The surface in play on this target is mostly helical, with one short loop at its edge. Oily side chains run through its middle, lysines and arginines sit around them, and a few threonines, a serine and a glutamate add polar spots. A binder here needs grease for the center and well-placed negative charge for the rim.

The target is a DUF2383 domain-containing protein from Clostridium, with this sequence: MMHMSIQAPPKEIVIELNRVLKGTQMGLEAFENLQKKAKDNSLKQIFLQVQATYLMHSNILKERINQLGGVPKEQVGLIGTLSQIYENIKNLTVDSDEQVLNEAYKACKTGFTMGDRFIEDNDNLDSTSREIIEKIIQDNKDLAQIFLNKISQSKF

The binder is an 88-residue minibinder of four helices, which starts as: MDDDPVELLYEIAVETDDDDDDDDVLEEIKSRVSEKDYKFFFQLYKIQKEYKDLQKKNSGSSNKEESEKKFLKLMKKMVEVYEKYKSK

Here is the predicted structure of the unmutated complex.
């Protein structure tokens, strides 16, 4: 008979949290590159909020991984490096705050879309780890809305 | 212009254990993506390796002007690879 409420063992949770941590580090790099292109002061302030949020996510994830007896993996690897190269090349053509806003919105959407999918794929997380992932998802949704509101203001 | 592969790269990165050497990771990418996309990523990988090798050699080099020309050539090559990929 199935034990549908049995939590995953800590080693499995650590592996999954390190995957989220990798995504967080890739996001940090993506937003750092976009903010260099931002011209408007209010947009620069939004990017400071994004940086603070993603650094908090990284720290919370590292802390939780340590609590579970794991080791945080801070490197993004080959795939992360290729993603960064692609973003840098694409961003050579980013020249306006409208373009910066659109790319930042897409990055936040990637963050909460992948987080939602992570929760769907890992329905046996312990409550502490699940709350961390749910916070990361919600923070990305909130940031996405901030960028979307800014996009709407610039069209008027 | 149309498709932005960054979400695909993040998806593969999240799903892949890539603490192995480059060849094992590249084989995983090859198995997960179209031949067109793999050729693009592999071209970027080769250029990135050349860039890193040039950085290592230049850390003790006195010929800075020649090194900067080589770096600019590599950056131009990356842009050309990207433009060709997007134009297909």
């Amino acid at each position: 008979m199935m034990h549908m409420s049995i939590q995953a063992p800590p080693k499995e949770i650590v592996i999954e949290l390190n995957r989220v941590l990798k995504g967080t580090q890739m996001g940090l790099e993506a937003f750092e590159n976009l903010q260099k292109k931002a011209k408007d002061n209010s947009l620069k302030q939004i990017f400071l909020q994004v940086q603070a949020t993603y650094l908090m996510h990284s720290n919370i994830l590292k802390e939780r991984i340590n609590q579970l007896g794991g080791v945080p993996k801070e490197q993004v690897g080959l795939i992360g490096t290729l993603s960064q190269i692609y973003e840098n090349i694409k961003n050579l053509t980013v020249d306006s705050d409208e373009q910066v806003l659109n790319e930042a919105y897409k990055a936040c959407k990637t963050g909460f879309t992948m987080g939602d999918r992570f929760i769907e794929d890992n329905d046996n997380l312990d409550s502490t780890s699940r709350e961390i992932i749910e916070k990361i998802i919600q923070d990305n949704k909130d940031l996405a809305q901030i960028f979307l509101n800014k996009i709407s203001q610039s069209k008027f | 212009m149309d498709d932005d592969p960054v979400e695909l790269l993040y998806e593969i990165a999240v799903e892949t254990d890539d603490d192995d050497d480059d060849d094992d990771v590249l084989e995983e990418i090859k198995s997960r993506v179209s031949e067109k996309d793999y050729k693009f990523f592999f071209q970027l990988y080769k250029i990135q390796k050349e860039y890193k090798d040039l950085q290592k050699k230049n850390s003790g080099s006195s010929n800075k002007e020649e090194s900067e020309k080589k770096f600019l050539k590599l950056m131009k090559k990356m842009v050309e690879v990207y433009e060709k990929y997007k134009s297909k």

On the target, the oily stretch includes L78, I79, L82, I85, Y86, I89 and L92, with M26 and M114 on neighboring helices. The positive charges include R19, K22, K90, K106 and R117, and Q75, V76 and G77 form the loop. Every structure and binding effect described here is computed, not measured in a laboratory. The starting design has no confidently predicted placement on the target, so its contacts cannot be described.

## Design 1: A13G + M75F

A13 is in binder helix 1 and M75 in helix 4. The first substitution trims a methyl group, and the second swaps a flexible oily chain for an aromatic ring. What either old residue touched is unknown.

The design ranks higher than the start and becomes the current lead. It now has a confident placement, in which the backbone of G13 hydrogen-bonds to target K22 and F75 rests against target L92. A ring meeting an oily leucine is a plausible help, though the two changes are not separated.

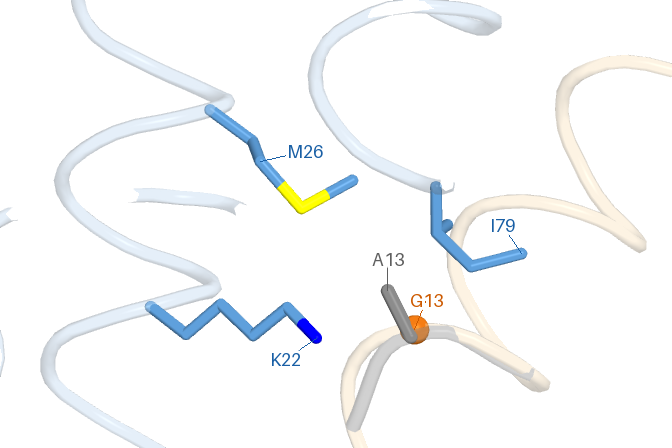
Close-up of A13G, with the old side chain in gray, the new one in orange and target residues K22, M26 and I79 in blue. Dashes in these pictures mark polar contacts in a single prediction; the text counts only contacts that most of the models share.

## Design 2: G13Q + Q48I + M78I

G13 offers its backbone to target K22. Q48, in helix 3, lies against target T81 and I85, and M78, in helix 4, also meets I85. The substitutions put a long polar chain at 13 and branched oily ones at 48 and 78.

This design is inferior by the score, so the lead stands. The confident placement is gone, leaving no new contacts to read. Bulk at 13 may crowd the site, but any of the three could be responsible.

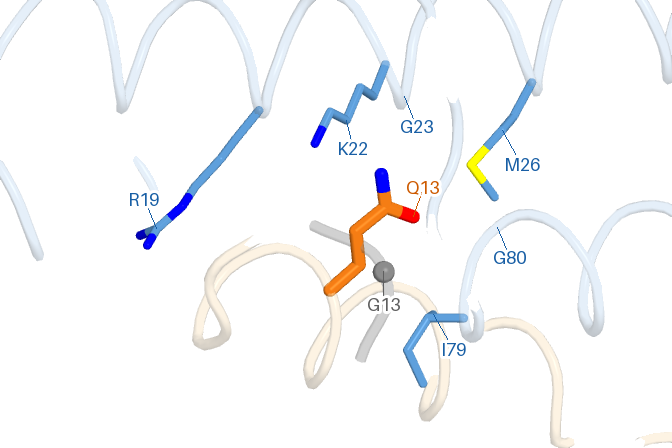
Close-up of G13Q with target residues R19, K22, G23, M26, I79 and G80.

## Design 3: L9P + Y10W

Both positions are in helix 1. L9 nestles among target I79, L82 and S83. Y10 touches M26, S83 and T110 and hydrogen-bonds to E87.

Computed binding goes down by a large margin, and the lead is unchanged. No reliable placement remains. Proline fits poorly inside a helix, so L9P probably disturbs helix 1, while the share due to Y10W stays unknown.

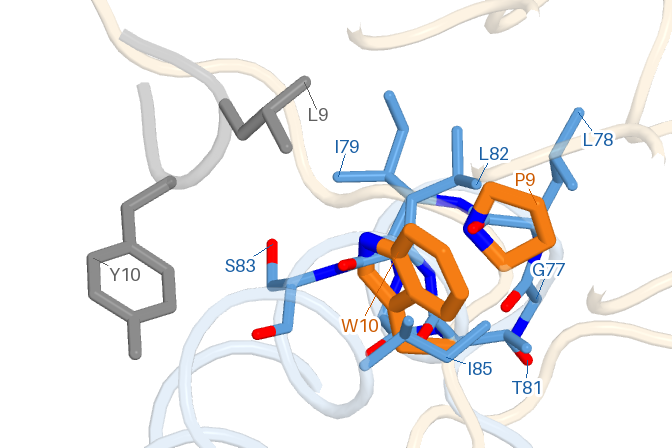
Close-up of L9P and Y10W laid onto the earlier design's pose, with target residues G77 through S83 and I85.

## Design 4: I12W + G13R + Y82R

I12 presses on target I79, and G13 holds K22 through its backbone. In helix 4, Y82 spreads over target Y86, I89 and K90. Here a larger ring replaces I12, and arginines replace the other two.

A large predicted loss follows, and the lead stays in place. The model no longer docks the binder with confidence. Two added positive charges near lysines K22 and K90 are a likely handicap.

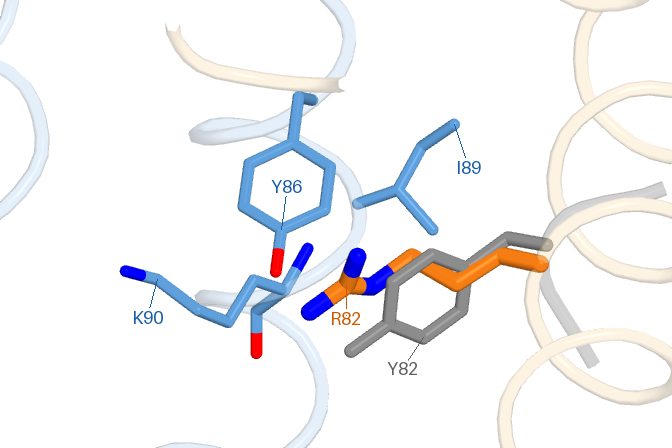
Close-up of Y82R laid onto the earlier design's pose, with target residues Y86, I89 and K90.

## Design 5: D18Q + Y82Q

D18 sits in the loop after helix 1, where it forms a salt bridge with target K22. Y82 covers Y86, I89 and K90. Glutamine replaces both, removing a charge at one position and a ring at the other.

Predicted affinity decreases sharply, and the lead holds. Again the docked position is lost. The missing ring and the missing charge are both reasonable suspects, and this design cannot tell them apart.

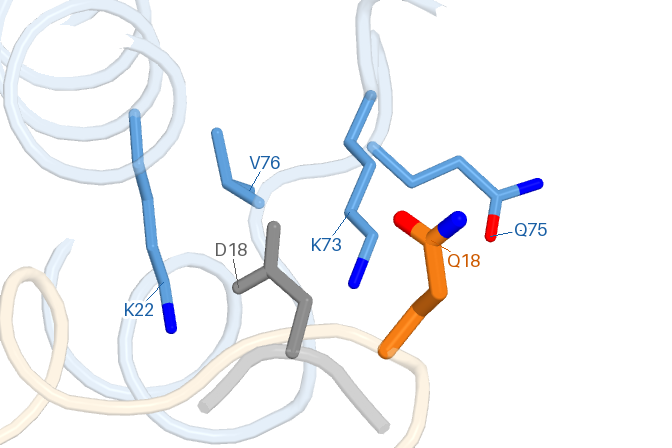
Close-up of D18Q laid onto the earlier design's pose, with target residues K22, K73, Q75 and V76.

## Design 6: P5L + V79I

P5, near the start of helix 1, leans on target Y86. V79, in helix 4, only grazes I89 and L92. Both substitutions keep the side chains oily and make them larger.

The design ranks far lower, leaving the lead as it was. No confident placement survives. The lead's contacts do not explain so large a drop, since both new residues suit oily neighbors.

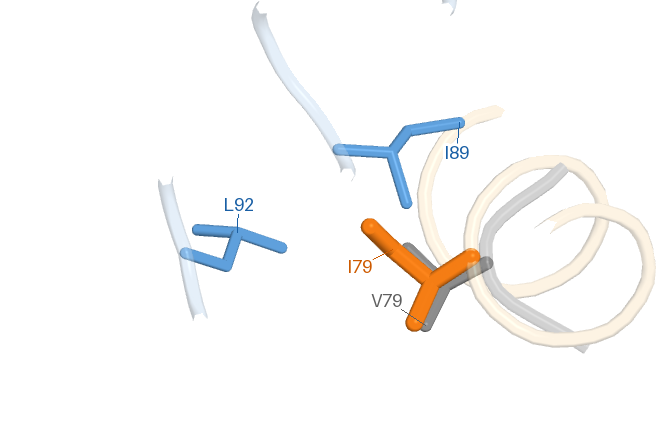
Close-up of V79I laid onto the earlier design's pose, with target residues I89 and L92.

## Design 7: E7Q + D18E + Y82K

E7, in helix 1, has slight contact with target K106. D18 pairs with K22, and Y82 lies over Y86, I89 and K90. E7Q drops a charge, D18E keeps one on a longer chain, and Y82K trades a ring for a positive charge.

By the score this design is far inferior, and the lead remains. Its placement is not confident either. Lysine at 82 would sit near target K90, so repulsion there is one likely cost.

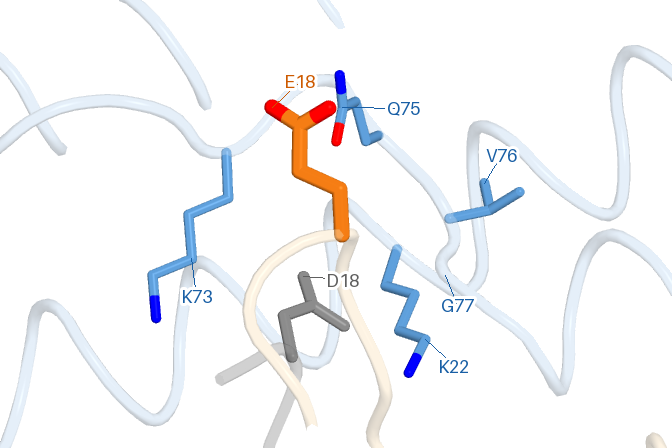
Close-up of D18E laid onto the earlier design's pose, with target residues K22, K73, Q75, V76 and G77.

## Design 8: E15M + I29L + F71K

E15, in helix 1, has a marginal contact with target R19. I29, in helix 2, meets I79. F71, in helix 4, has no steady contact with the target.

There is a large predicted gain, and all three substitutions carry forward in a new lead. M15 now lies along R19, L29 keeps I79, and K71 still touches nothing steadily. Elsewhere, F41 gains L82 and Y86 and Y45 gains L82, while V6 loses S83 and L9 loses L82. The added aromatic contacts from helix 3 may contribute, but no single substitution can claim the gain.

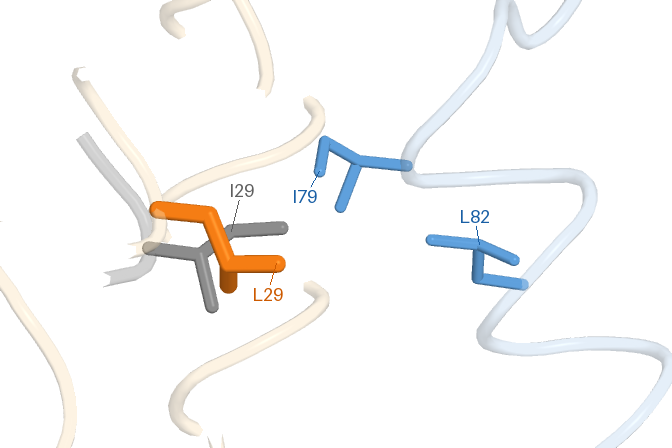
Close-up of I29L with target residues I79 and L82.

## Design 9: D4R + Y82F

D4, in helix 1, hydrogen-bonds to target Y86 and forms salt bridges with K90 and K106, although it also sits near the like-charged E103. Y82 covers Y86, I89 and K90. D4R reverses a charge, and Y82F removes only a hydroxyl.

Computed binding falls steeply, so the lead is kept. F82 holds all three of its neighbors, whereas R4 has no steady contact. D3 picks up the salt bridges to K90 and K106, but M15 loses R19 and F41 loses L82 and Y86. A positive charge near two lysines is the likelier problem.

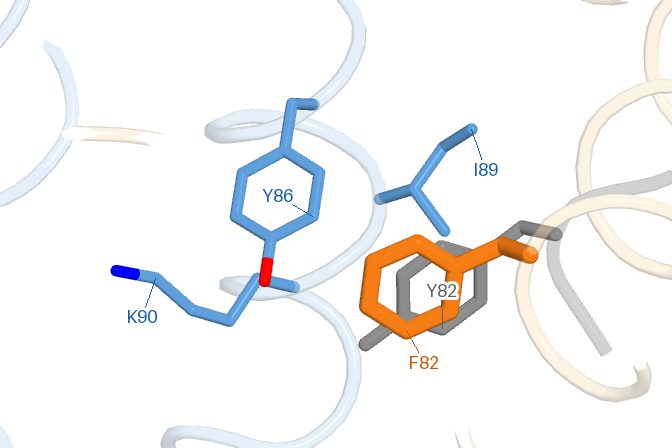
Close-up of Y82F with target residues Y86, I89 and K90.

## Design 10: P5A + L9D + D22N

P5 touches target Y86, and L9 sits against I79 and S83. D22, in helix 2, lies on L78. The substitutions shrink the first, put a charge in place of the second and neutralize the third.

The design ranks lower, and the lead does not change. The binder settles in a different pose, where A5 and D9 have no steady contact and N22 hydrogen-bonds to K90. A charged aspartate is a poor match for the oily I79, which may be why the original pose is abandoned.

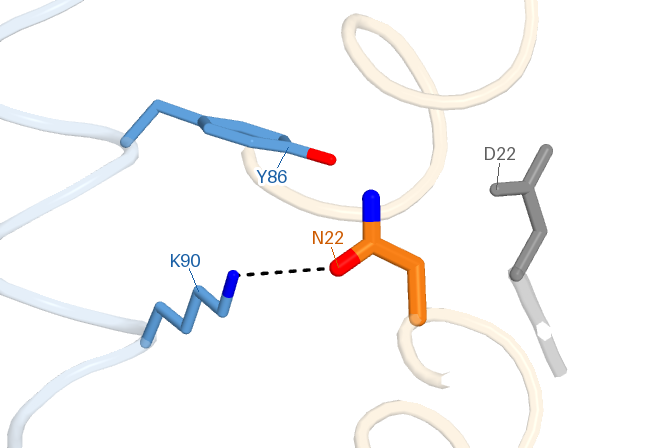
Close-up of D22N, with the old binder laid onto the new pose and target residues Y86 and K90.

## Design 11: E11M + L44F

E11, in helix 1, touches target M114 and forms a salt bridge with R117. L44, in helix 3, rests on I85. Both replacements are oily, and F44 adds a ring.

Predicted affinity decreases by a wide margin, and the lead survives. M11 keeps M114 but cannot pair with R117. F44 extends its reach to Y86 and I89, yet D4 loses its salt bridge to K106 and T16 its hydrogen bond to K22. Lost charge pairing may outweigh the extra oily contact.

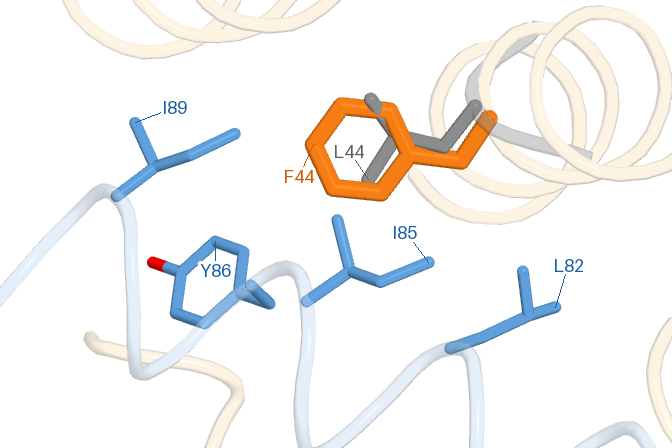
Close-up of L44F with target residues L82, I85, Y86 and I89.

## Design 12: Y10H + V79N

Y10 touches target M26, T110 and M114, and its side chain hydrogen-bonds to E87 and to the backbone of M26. V79 lies against I89. Histidine is a smaller ring, and asparagine is polar.

This one is inferior to the lead, which stays. H10 keeps M26, M114 and the bond to E87 and gains one to S83, but loses T110 and the bond to M26's backbone. N79 has only faint contact with I89 and L92, and T16 loses K22. Polar asparagine beside oily residues is a likely weakness.

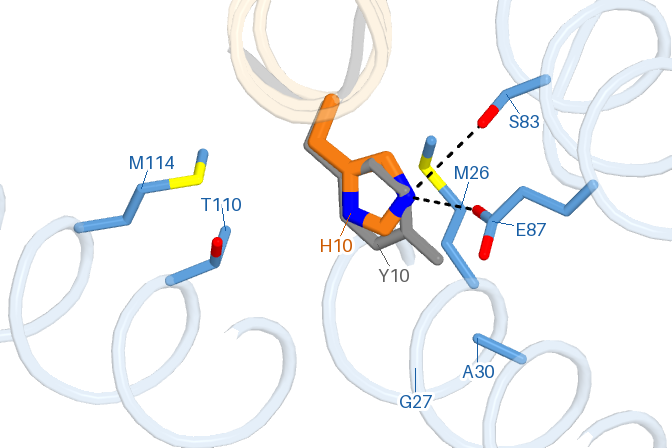
Close-up of Y10H with target residues M26, G27, A30, S83, E87, T110 and M114.

## Design 13: L9I + I12P + G13A

These three are close together in helix 1. L9 touches target I79 and S83, I12 touches I79, and the backbone of G13 hydrogen-bonds to K22.

A severe predicted loss results, and the lead is retained. The binder has no dependable placement. Proline at 12 probably disrupts the helix, which would mask whatever the two milder substitutions do.

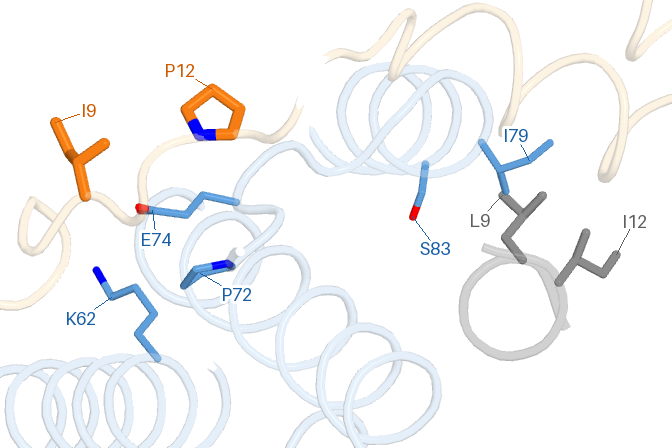
Close-up of L9I and I12P laid onto the earlier design's pose, with target residues K62, P72, E74, I79 and S83.

## Design 14: P5L + E7L + E28L

P5 rests on target Y86 and E7 on T110, both from helix 1. E28, in helix 2, has no steady target contact. Leucine replaces all three.

The design is superior by the score and becomes the current lead, carrying all three leucines. L5 keeps Y86, L7 moves to M114, and L28 remains without steady contact. D3 gains a salt bridge to K106 and V14 reaches K22, while D4 loses Y86 and K90. Leucine against M114 is a sensible oily match, though the credit is shared.

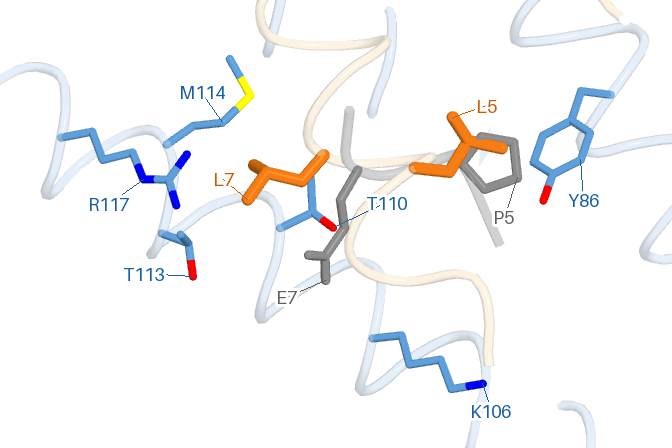
Close-up of P5L and E7L with target residues Y86, K106, T110, T113, M114 and R117.

## Design 15: D17N + D22G + L29A

D17, in the loop after helix 1, lightly touches target K22, K73, Q75, V76 and G77. In helix 2, D22 lies on L78 and L29 on I79. Each substitution removes charge, bulk or both.

Computed binding goes down heavily, so the lead persists. Confidence in the docked position disappears. Smaller side chains at 22 and 29 probably leave L78 and I79 less covered, and glycine also loosens helices.

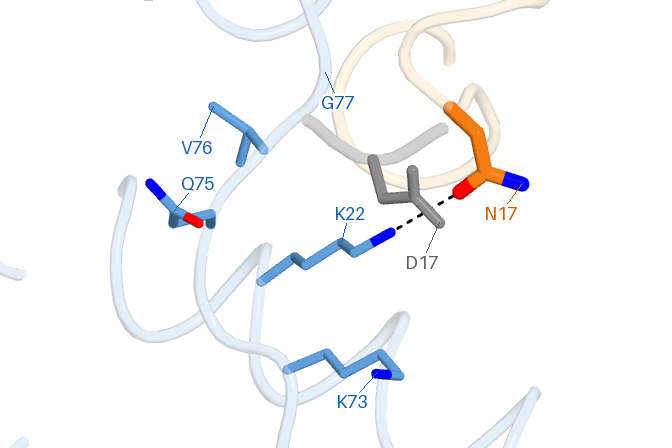
Close-up of D17N with target residues K22, K73, Q75, V76 and G77.

## Design 16: D18P + V25D

In the current lead, D18 touches target Q75. V25, in helix 2, lies against L78 and I79. One substitution puts a rigid proline in the loop, and the other puts a charge beside oily residues.

The design ranks higher and takes over as lead with both changes. P18 touches V76 as well as Q75, and D25 keeps L78 and I79. L9 gains Y86, Y10 a hydrogen bond to E87, and T16 contact with I79, while T16 loses its bond to V76's backbone and L44 loses I85. Proline's oily surface may suit V76; the contacts do not show why aspartate is accepted at 25.

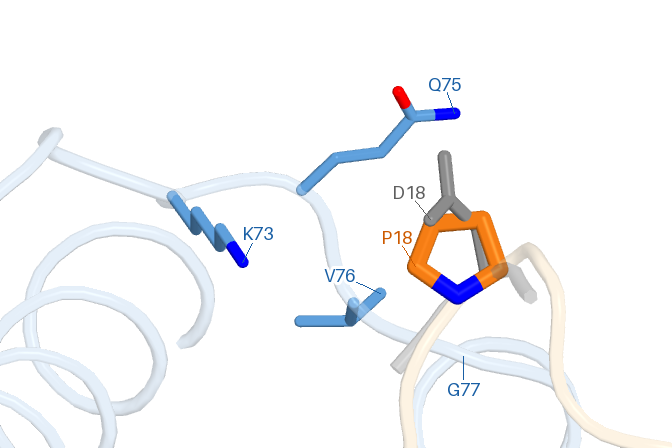
Close-up of D18P with target residues K73, Q75, V76 and G77.

## The best design

Design 16 is the overall best, ranking far above the start, with a confident predicted interface. Its sequence is: MDDDLVLLLYEIGVMTDPDDDDDDDLELLKSRVSEKDYKFFFQLYKIQKEYKDLQKKNSGSSNKEESEKKKLKLFKKMVEVYEKYKSK

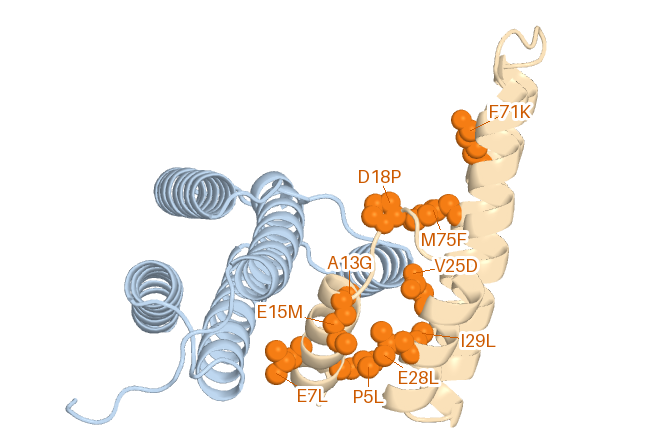
The whole final complex, with the target in pale blue, the binder in pale orange and the side chains that differ from the start as orange spheres.

## What this target wants from a binder

The predictions favor a helix 1 that is oily along the contact and charged at chosen points. Leucines at 5 and 7 serve Y86, T113 and M114, although P5L also appears in a design that fails badly in the model. L9 and I12 are best kept: every replacement tried ranks lower, always alongside other changes. Y10 combines a ring with hydrogen bonds, and neither tryptophan nor histidine does better in its place. E11 pairs with R117. G13 looks best left small, since glutamine, arginine and alanine all appear in lower-ranked designs.

Around the loop, D17 pairs with K22 and P18 covers Q75 and V76. In helix 2, D22, D25, L26 and L29 cover L78 and I79. Aspartate at 25 is a reminder that a charge can be tolerated beside oily residues.

From helices 3 and 4, F41 and Y45 reach L82, F75 meets L92, and Y82 spans Y86, I89 and K90. Position 82 favors an aromatic ring. Arginine, glutamine and lysine there all accompany large predicted losses, while phenylalanine keeps the contacts but was tried only with D4R.

The predictions advise against proline within helix 1, positive charge facing K22, K90 or K106, and aspartate at position 9. Because nearly every design combines substitutions, these are leanings for single positions, not proven rules.